# Swaps in an antibody Fv against the CLMP1 PB1 domain

The target is the PB1 domain of CLMP1 from Arabidopsis thaliana.

Target sequence: WRPLKFVYDHDIRLGQMPVNCRFKELREIVSSRFPSSKAVLIKYKDNDGDLVTITSTAELKLAESAADCILTKEPDTDKSDSVGMLRLHVVDV

Starting Fv: VH: QITLKESGPTLVKPTQTLTLTCTFSGFSLSSYGVYISWIRQPPGKALEWLALISHEDEKSNNPSLKSRLTVTKDTSKNQVVLTMTNMDPVDTATYYCARGRIFQGLDYWGQGTLVTVSS VL: DIQMTQSPSSLSTSVGDRVTITCRASQGIEKQLAWYQQKPGKAPKLLIYEASNLKSGVASRFSGSGSGTDFTFTISSLQPEDVATYFCQQNLSYRFTFGQGTKLEIK

Structure prediction before any mutation:
Amino acid sequence: WRPLKFVYDHDIRLGQMPVNCRFKELREIVSSRFPSSKAVLIKYKDNDGDLVTITSTAELKLAESAADCILTKEPDTDKSDSVGMLRLHVVDV
Amino acid sequence: QITLKESGPTLVKPTQTLTLTCTFSGFSLSSYGVYISWIRQPPGKALEWLALISHEDEKSNNPSLKSRLTVTKDTSKNQVVLTMTNMDPVDTATYYCARGRIFQGLDYWGQGTLVTVSS
Amino acid sequence: DIQMTQSPSSLSTSVGDRVTITCRASQGIEKQLAWYQQKPGKAPKLLIYEASNLKSGVASRFSGSGSGTDFTFTISSLQPEDVATYFCQQNLSYRFTFGQGTKLEIK
Repeated sequence: WRPLKFVYDHDIRLGQMPVNCRFKELREIVSSRFPSSKAVLIKYKDNDGDLVTITSTAELKLAESAADCILTKEPDTDKSDSVGMLRLHVVDV
Repeated sequence: QITLKESGPTLVKPTQTLTLTCTFSGFSLSSYGVYISWIRQPPGKALEWLALISHEDEKSNNPSLKSRLTVTKDTSKNQVVLTMTNMDPVDTATYYCARGRIFQGLDYWGQGTLVTVSS
Repeated sequence: DIQMTQSPSSLSTSVGDRVTITCRASQGIEKQLAWYQQKPGKAPKLLIYEASNLKSGVASRFSGSGSGTDFTFTISSLQPEDVATYFCQQNLSYRFTFGQGTKLEIK
């Protein structure tokens, strides 16, 4: 399981997803965290600090790779606690 | 041994700013998933969550009090500071700081400090 | 915000009895619920996290169950030292909320 943080309008909510999570399943997790939200985009922050929209399972895997890469670039972070956390930004359409 | 202790004034006049310091030992606020939270309890009443600051410097404030609350940390001193502006007699409560970890509740609490707001 | 509704608000029962306290969330919180015990004049003490996990050193007569919106806290056989106020708390959101508490007394 990969731990998740969802950031939506100054609200941080926790979640978890399976290792082989599909994007459709991620959208269901997001809906359960923010049931009053209308249509939303799910974004991740890439290595340049830009927010990038996730629209497919392939793009979700890119987000996971970017999160794991950012972890290895932080020289003072000692490790097992940062591995597997995926920070996602939830934005209203 | 994990400990937390609240310190600051025990008597505050209406309109003044309250500053409370949480001094802790036995853990680091730089550790993964660790956070410090402030909670208050008016005498004989329920717990009210106030604010949180995480190891990643994420901050969360109770929306009903948001403009009045500031939380900061000094990891080199093992301290977290709560500032609450425009105190009123209804803010009379015992104030606690507590540690938690992501997914796991508030597992260590300070003893609390009673703050009385009166003229 | 996620409101937590705790029931009953007070309870009086006998030593050896089974105690049940419920907590309901205003929206699904999965298993991100904690239970605390607070004795008079003391800080709260964490008993149960993630709905059902006993914190180390907590007596086995305490248990929790539930997922989603409905949660139950149980004391299998009430002991005199269990007189306290019990609180539930959601930690799915970093805007934590507590239930209003259940005051437990012995007849």

All structures and outcomes here are computed, and none has been measured by experiment.

## 1. Position L:30

If aspartate goes in place of L:Glu30, binding is predicted to improve. (H: and L: mark the binder's heavy and light chains, each numbered sequentially; target residues have no prefix.)

This CDR-L1 glutamate lies against Arg33, on a target helix, and forms a salt bridge with it. Aspartate gives up the packing but keeps the bridge, perhaps at less cost because a shorter side chain has less flexibility to lose. This variant becomes the parent, the design on which further swaps are made.

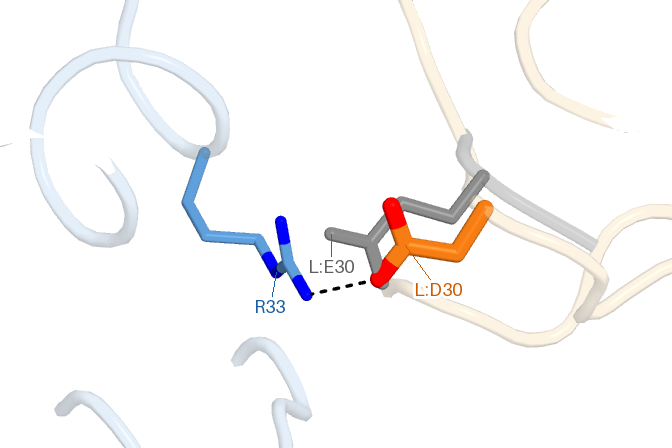
Aspartate in place of L:Glu30 beside Arg33, with the old side chain gray, the new one orange and the target blue. These views use one predicted model apiece and draw its polar contacts as dashes; some don't hold up in repeat predictions, and the text doesn't count them.

## 2. Positions L:92 and L:94

The change to glutamine in place of L:Leu92 and isoleucine in place of L:Tyr94 badly hurts predicted binding.

In the parent, these CDR-L3 residues pair backbone to backbone with a target strand, L:Leu92 at Leu14 and L:Tyr94 at Ile12. The leucine also rests against Arg33, while the tyrosine covers Ile12 and Leu14 and hydrogen-bonds to Lys5. The variant cannot be placed reliably on the target, so losing the ring is only a plausible cause. The parent stays.

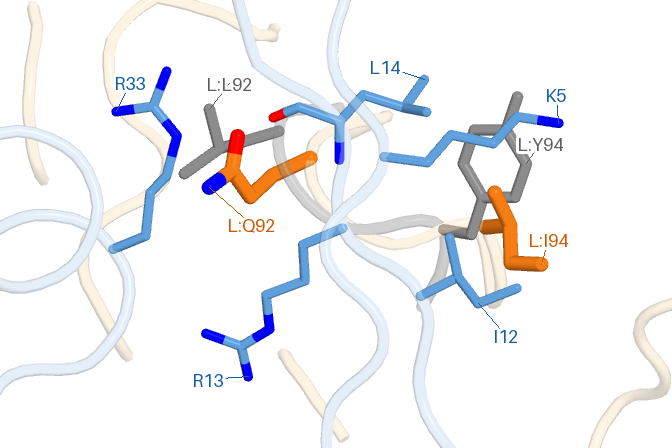
Glutamine in place of L:Leu92 and isoleucine in place of L:Tyr94, with Lys5, Ile12, Arg13, Leu14 and Arg33.

## 3. Position L:92

Glutamate in place of L:Leu92 makes modelled binding little different.

The backbone bond to Leu14 survives, and the acid forms salt bridges with Arg13 and Arg33. However, L:Gln27 loses its hydrogen bond to Arg13 and some heavy-chain packing goes, so gains and losses may cancel. Leucine is retained.

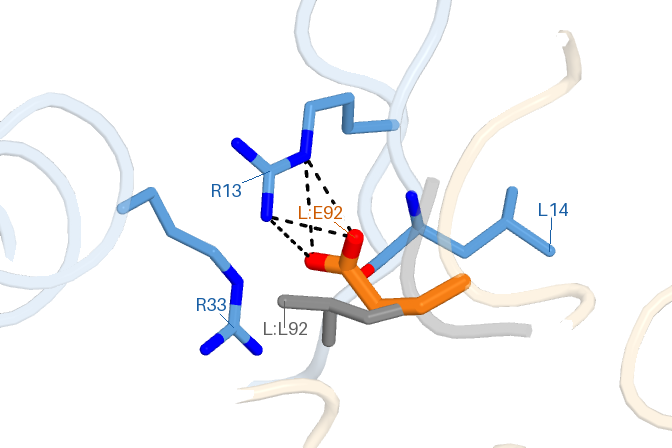
Glutamate in place of L:Leu92, with Arg13, Leu14 and Arg33.

## 4. Positions H:55 and L:92

In the variant with phenylalanine in place of H:His55 and isoleucine in place of L:Leu92, predicted recognition is slightly poorer than in the parent.

The CDR-H2 histidine has no consistent target contact, and phenylalanine only grazes Lys5. Isoleucine keeps the leucine's contacts and adds packing against Leu14. Nothing here explains the small loss, and neither swap is kept.

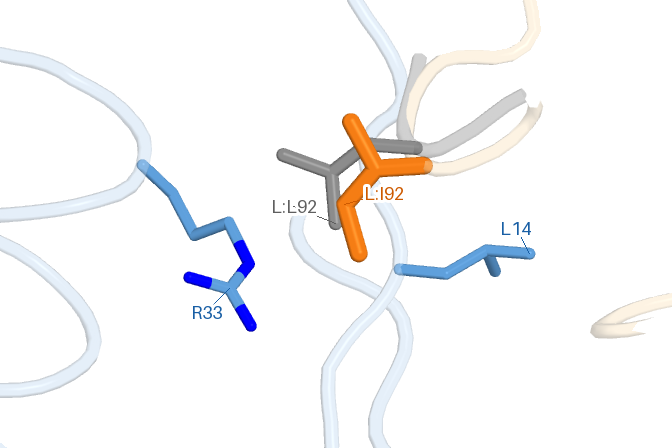
Isoleucine in place of L:Leu92, with Leu14 and Arg33.

## 5. Positions L:30 and L:91

Substituting glutamate in place of L:Asp30 and serine in place of L:Asn91 reduces computed affinity.

The Arg33 bridge persists, and serine, like asparagine, merely brushes Leu14. Elsewhere, H:Glu56 loses its bridge to Arg87, and L:Asp1 comes close to the like-charged Asp11. Undoing the first swap probably contributes, though the serine may too. The parent stands.

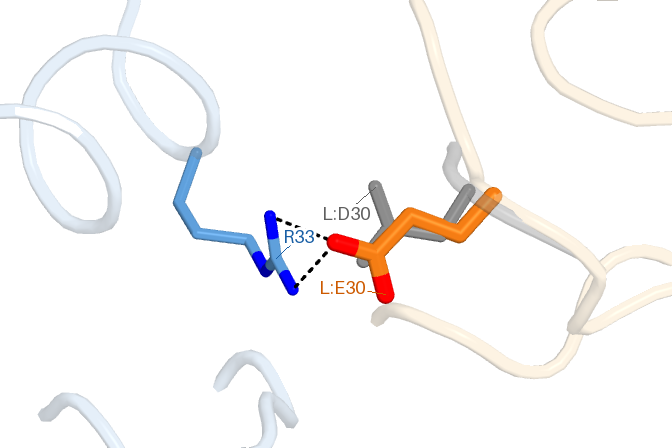
Glutamate in place of L:Asp30, beside Arg33.

## 6. Positions H:32 and L:27

Carrying arginine in place of H:Tyr32 and aspartate in place of L:Gln27, the binder is expected to attach about as firmly as the parent.

In CDR-H1, the tyrosine's contact with Asp81 gives way to packing against Leu71 and a salt bridge with Glu74. In CDR-L1, aspartate loses the glutamine's hydrogen bonds to Arg13 and the Arg33 backbone, and hardly reaches Pro35. One swap may offset the other; neither goes forward.

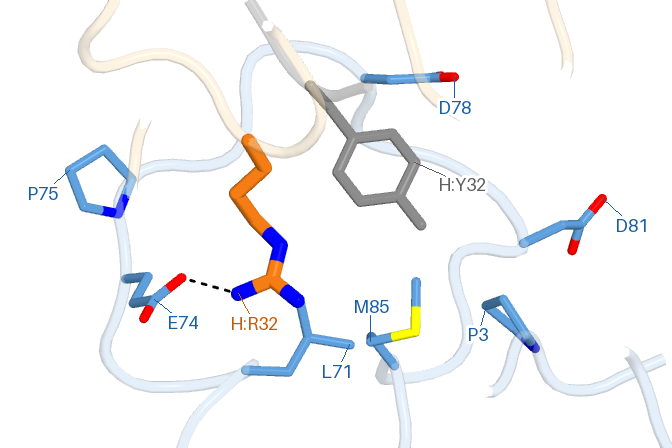
Arginine in place of H:Tyr32, with target residues including Leu71, Glu74 and Asp81.

## 7. Positions H:56 and H:58

If aspartates are introduced in place of H:Glu56 and H:Glu58, predicted binding improves.

Both CDR-H2 glutamates bridge to Lys5 and Arg87. After shortening, H:Asp56 pairs only with Lys5, while H:Asp58 keeps both partners and its contact with Ile12. L:Tyr94 also settles against Lys5. No salt bridge is added, so the benefit may be a better fit, though I cannot assign it to either swap. This is the new parent.

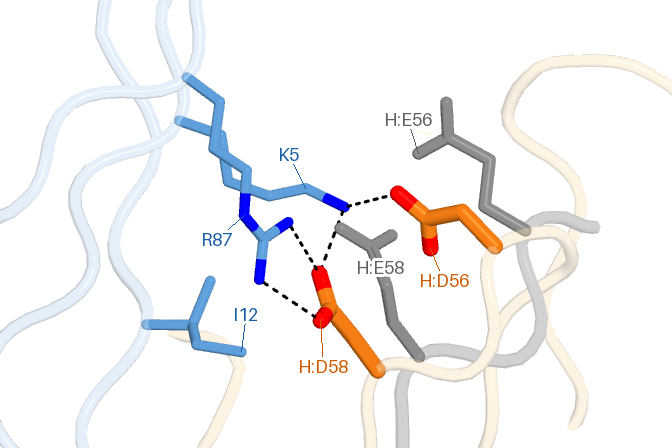
Aspartates in place of H:Glu56 and H:Glu58, with Lys5, Ile12 and Arg87.

## 8. Positions H:102 and L:94

The change to tryptophan in place of H:Ile102 and asparagine in place of L:Tyr94 severely hurts modelled binding.

In CDR-H3, tryptophan keeps the isoleucine's contact with Leu14 and also reaches Lys5 and Met85. Asparagine still holds Ile12 but loses the ring's packing against Lys5 and Leu14, while L:Ile2 and L:Ser93 come away from Arg13. I suspect the missing tyrosine, although the bulky tryptophan could share the blame. Both swaps are dropped.

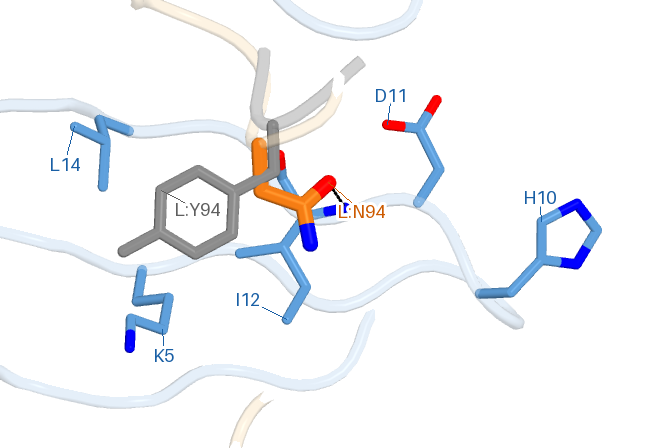
Asparagine in place of L:Tyr94, with Lys5, His10, Asp11, Ile12 and Leu14.

## 9. Positions H:56 and L:95

Tyrosine in place of H:Asp56, together with serine in place of L:Arg95, makes predicted binding far weaker.

These swaps remove an acid paired with Lys5 and an arginine lying against Asp11. Lost charge complementarity is a reasonable guess, but the variant's placement is too uncertain to show new contacts. The parent is unchanged.

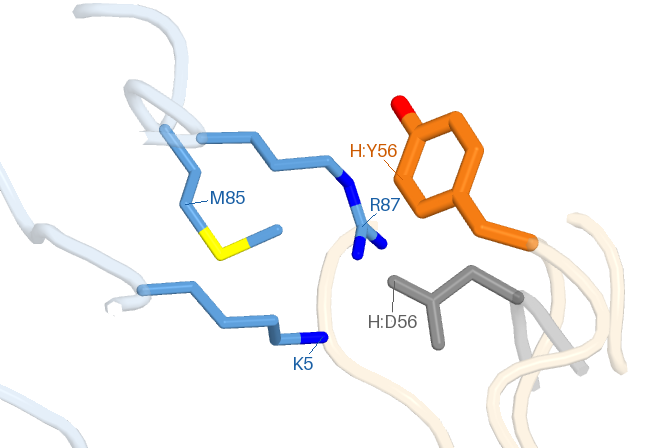
Tyrosine in place of H:Asp56, with Lys5, Met85 and Arg87.

## 10. Position L:92

In the variant with only isoleucine in place of L:Leu92, computed recognition roughly equals the parent's.

Either isomer bonds to the Leu14 backbone and leans on Arg33. This hints that the phenylalanine caused the slight loss in variant 4, although that parent was different. Leucine stays.

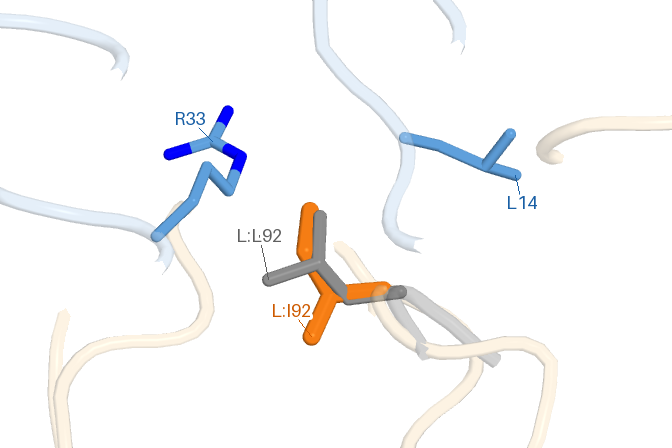
Isoleucine in place of L:Leu92, near Leu14 and Arg33.

## 11. Position L:94

Substituting tryptophan in place of L:Tyr94 reduces predicted affinity.

Tryptophan preserves the backbone bond and the packing against Lys5 and Ile12, but loses Leu14. Other contacts shift too: L:Leu92 gains Leu14, while H:Phe103 leaves Gly15 and L:Gln27 leaves Pro35. This lone swap suggests that an aromatic ring is not enough, and that tyrosine's shape suits the hydrophobic patch of Ile12 and Leu14. Tyrosine is kept.

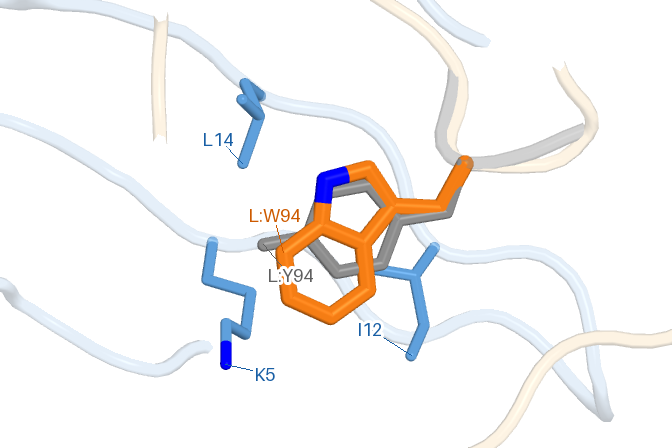
Tryptophan in place of L:Tyr94, with Lys5, Ile12 and Leu14.

## 12. Positions L:53 and L:92

Carrying threonine in place of L:Asn53 and isoleucine in place of L:Leu92, the binder is predicted to attach with much the same firmness.

Neither asparagine nor threonine at this CDR-L2 position steadily engages the target, and isoleucine again reproduces the leucine's contacts. The parent remains.

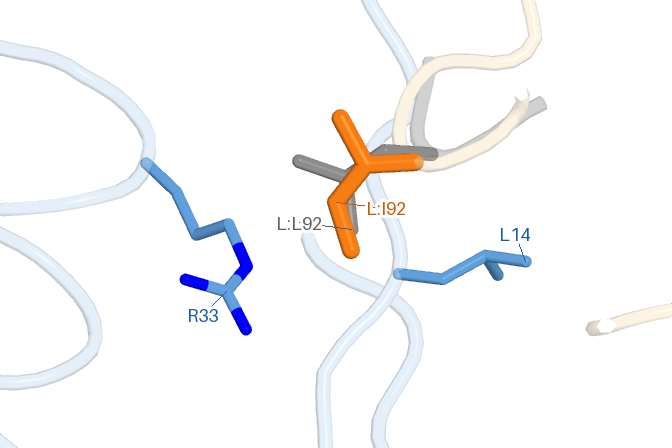
Isoleucine in place of L:Leu92, alongside Leu14 and Arg33.

## 13. Positions L:30 and L:92

If glutamate goes in place of L:Asp30 and aspartate in place of L:Leu92, binding is expected to weaken.

L:Asp92 bridges to Arg13 and Arg33, and L:Gln27 loses its bond to Arg13, much as in variant 3. L:Glu30 keeps the Arg33 bridge and regains its packing. Given variants 1 and 5, the glutamate is the likelier cause, but these swaps are not separated here. Neither is kept.

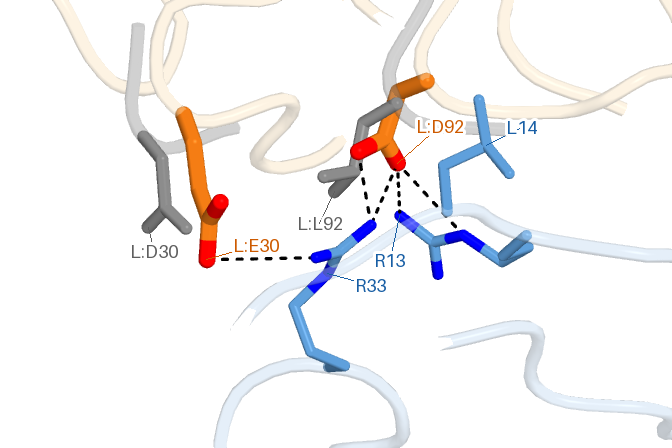
Aspartate in place of L:Leu92 and glutamate in place of L:Asp30, with Arg13, Leu14 and Arg33.

## 14. Positions H:54 and H:56

The change to aspartate in place of H:Ser54 and glutamate in place of H:Asp56 helps predicted binding.

The serine scarcely reaches Lys5, whereas aspartate forms a salt bridge with it. H:56, back to its starting glutamate, keeps its own bridge, so CDR-H2 now surrounds the lysine with acids. The added charge probably drives the gain, though it is not tested alone. Both swaps are kept.

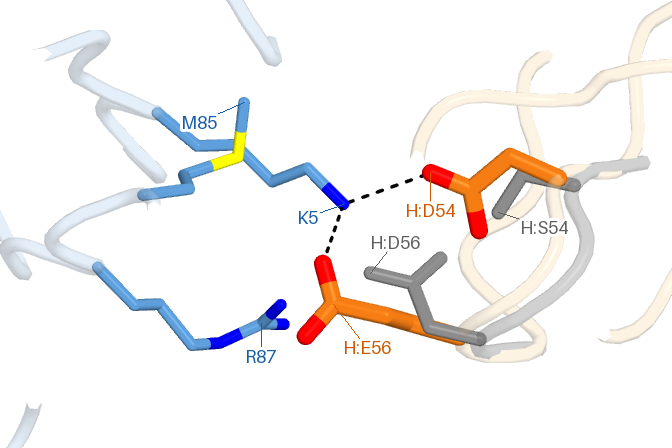
Aspartate in place of H:Ser54 and glutamate in place of H:Asp56, with Lys5, Met85 and Arg87.

## What this target wants

Variant 14 is the best overall. It differs from the start by L:Asp30, H:Asp54 and H:Asp58, and its predicted binding is far better, with moderate confidence in the modelled interface.

Final Fv: VH: QITLKESGPTLVKPTQTLTLTCTFSGFSLSSYGVYISWIRQPPGKALEWLALIDHEDDKSNNPSLKSRLTVTKDTSKNQVVLTMTNMDPVDTATYYCARGRIFQGLDYWGQGTLVTVSS VL: DIQMTQSPSSLSTSVGDRVTITCRASQGIDKQLAWYQQKPGKAPKLLIYEASNLKSGVASRFSGSGSGTDFTFTISSLQPEDVATYFCQQNLSYRFTFGQGTKLEIK

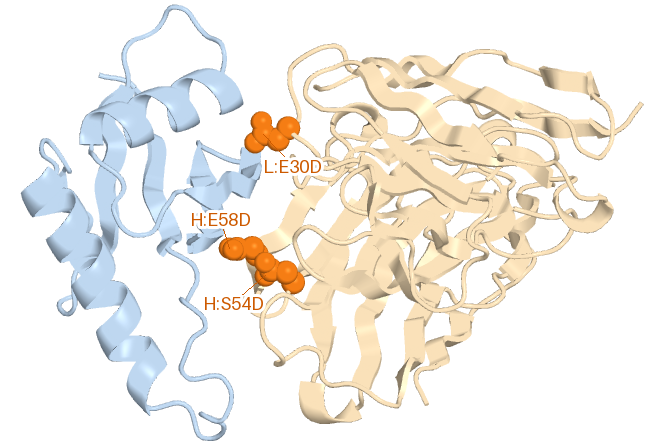
The whole final complex, target pale blue and binder pale orange, with side chains that differ from the start as orange spheres.

The predictions favor acids facing the target's basic residues: H:54, H:56 and H:58 around Lys5, with H:58 also reaching Arg87, and L:30 at Arg33. Aspartate is preferred to glutamate at L:30, whereas either acid appears at H:56 in improved variants.

Along the target strand, they favor tyrosine at L:94, covering Ile12 and Leu14, with backbone pairing from L:92 and L:94. The hydrophobic H:Ile102 and H:Phe103 also meet Leu14, though neither is tested alone. L:92 accepts leucine, isoleucine or glutamate about equally.

The predictions argue against replacing L:Tyr94, lengthening L:Asp30, or removing the charges at H:56 and L:95 together. They also caution against judging a swap by its new salt bridges alone, since those at L:92 and H:32 come with losses elsewhere and no net gain.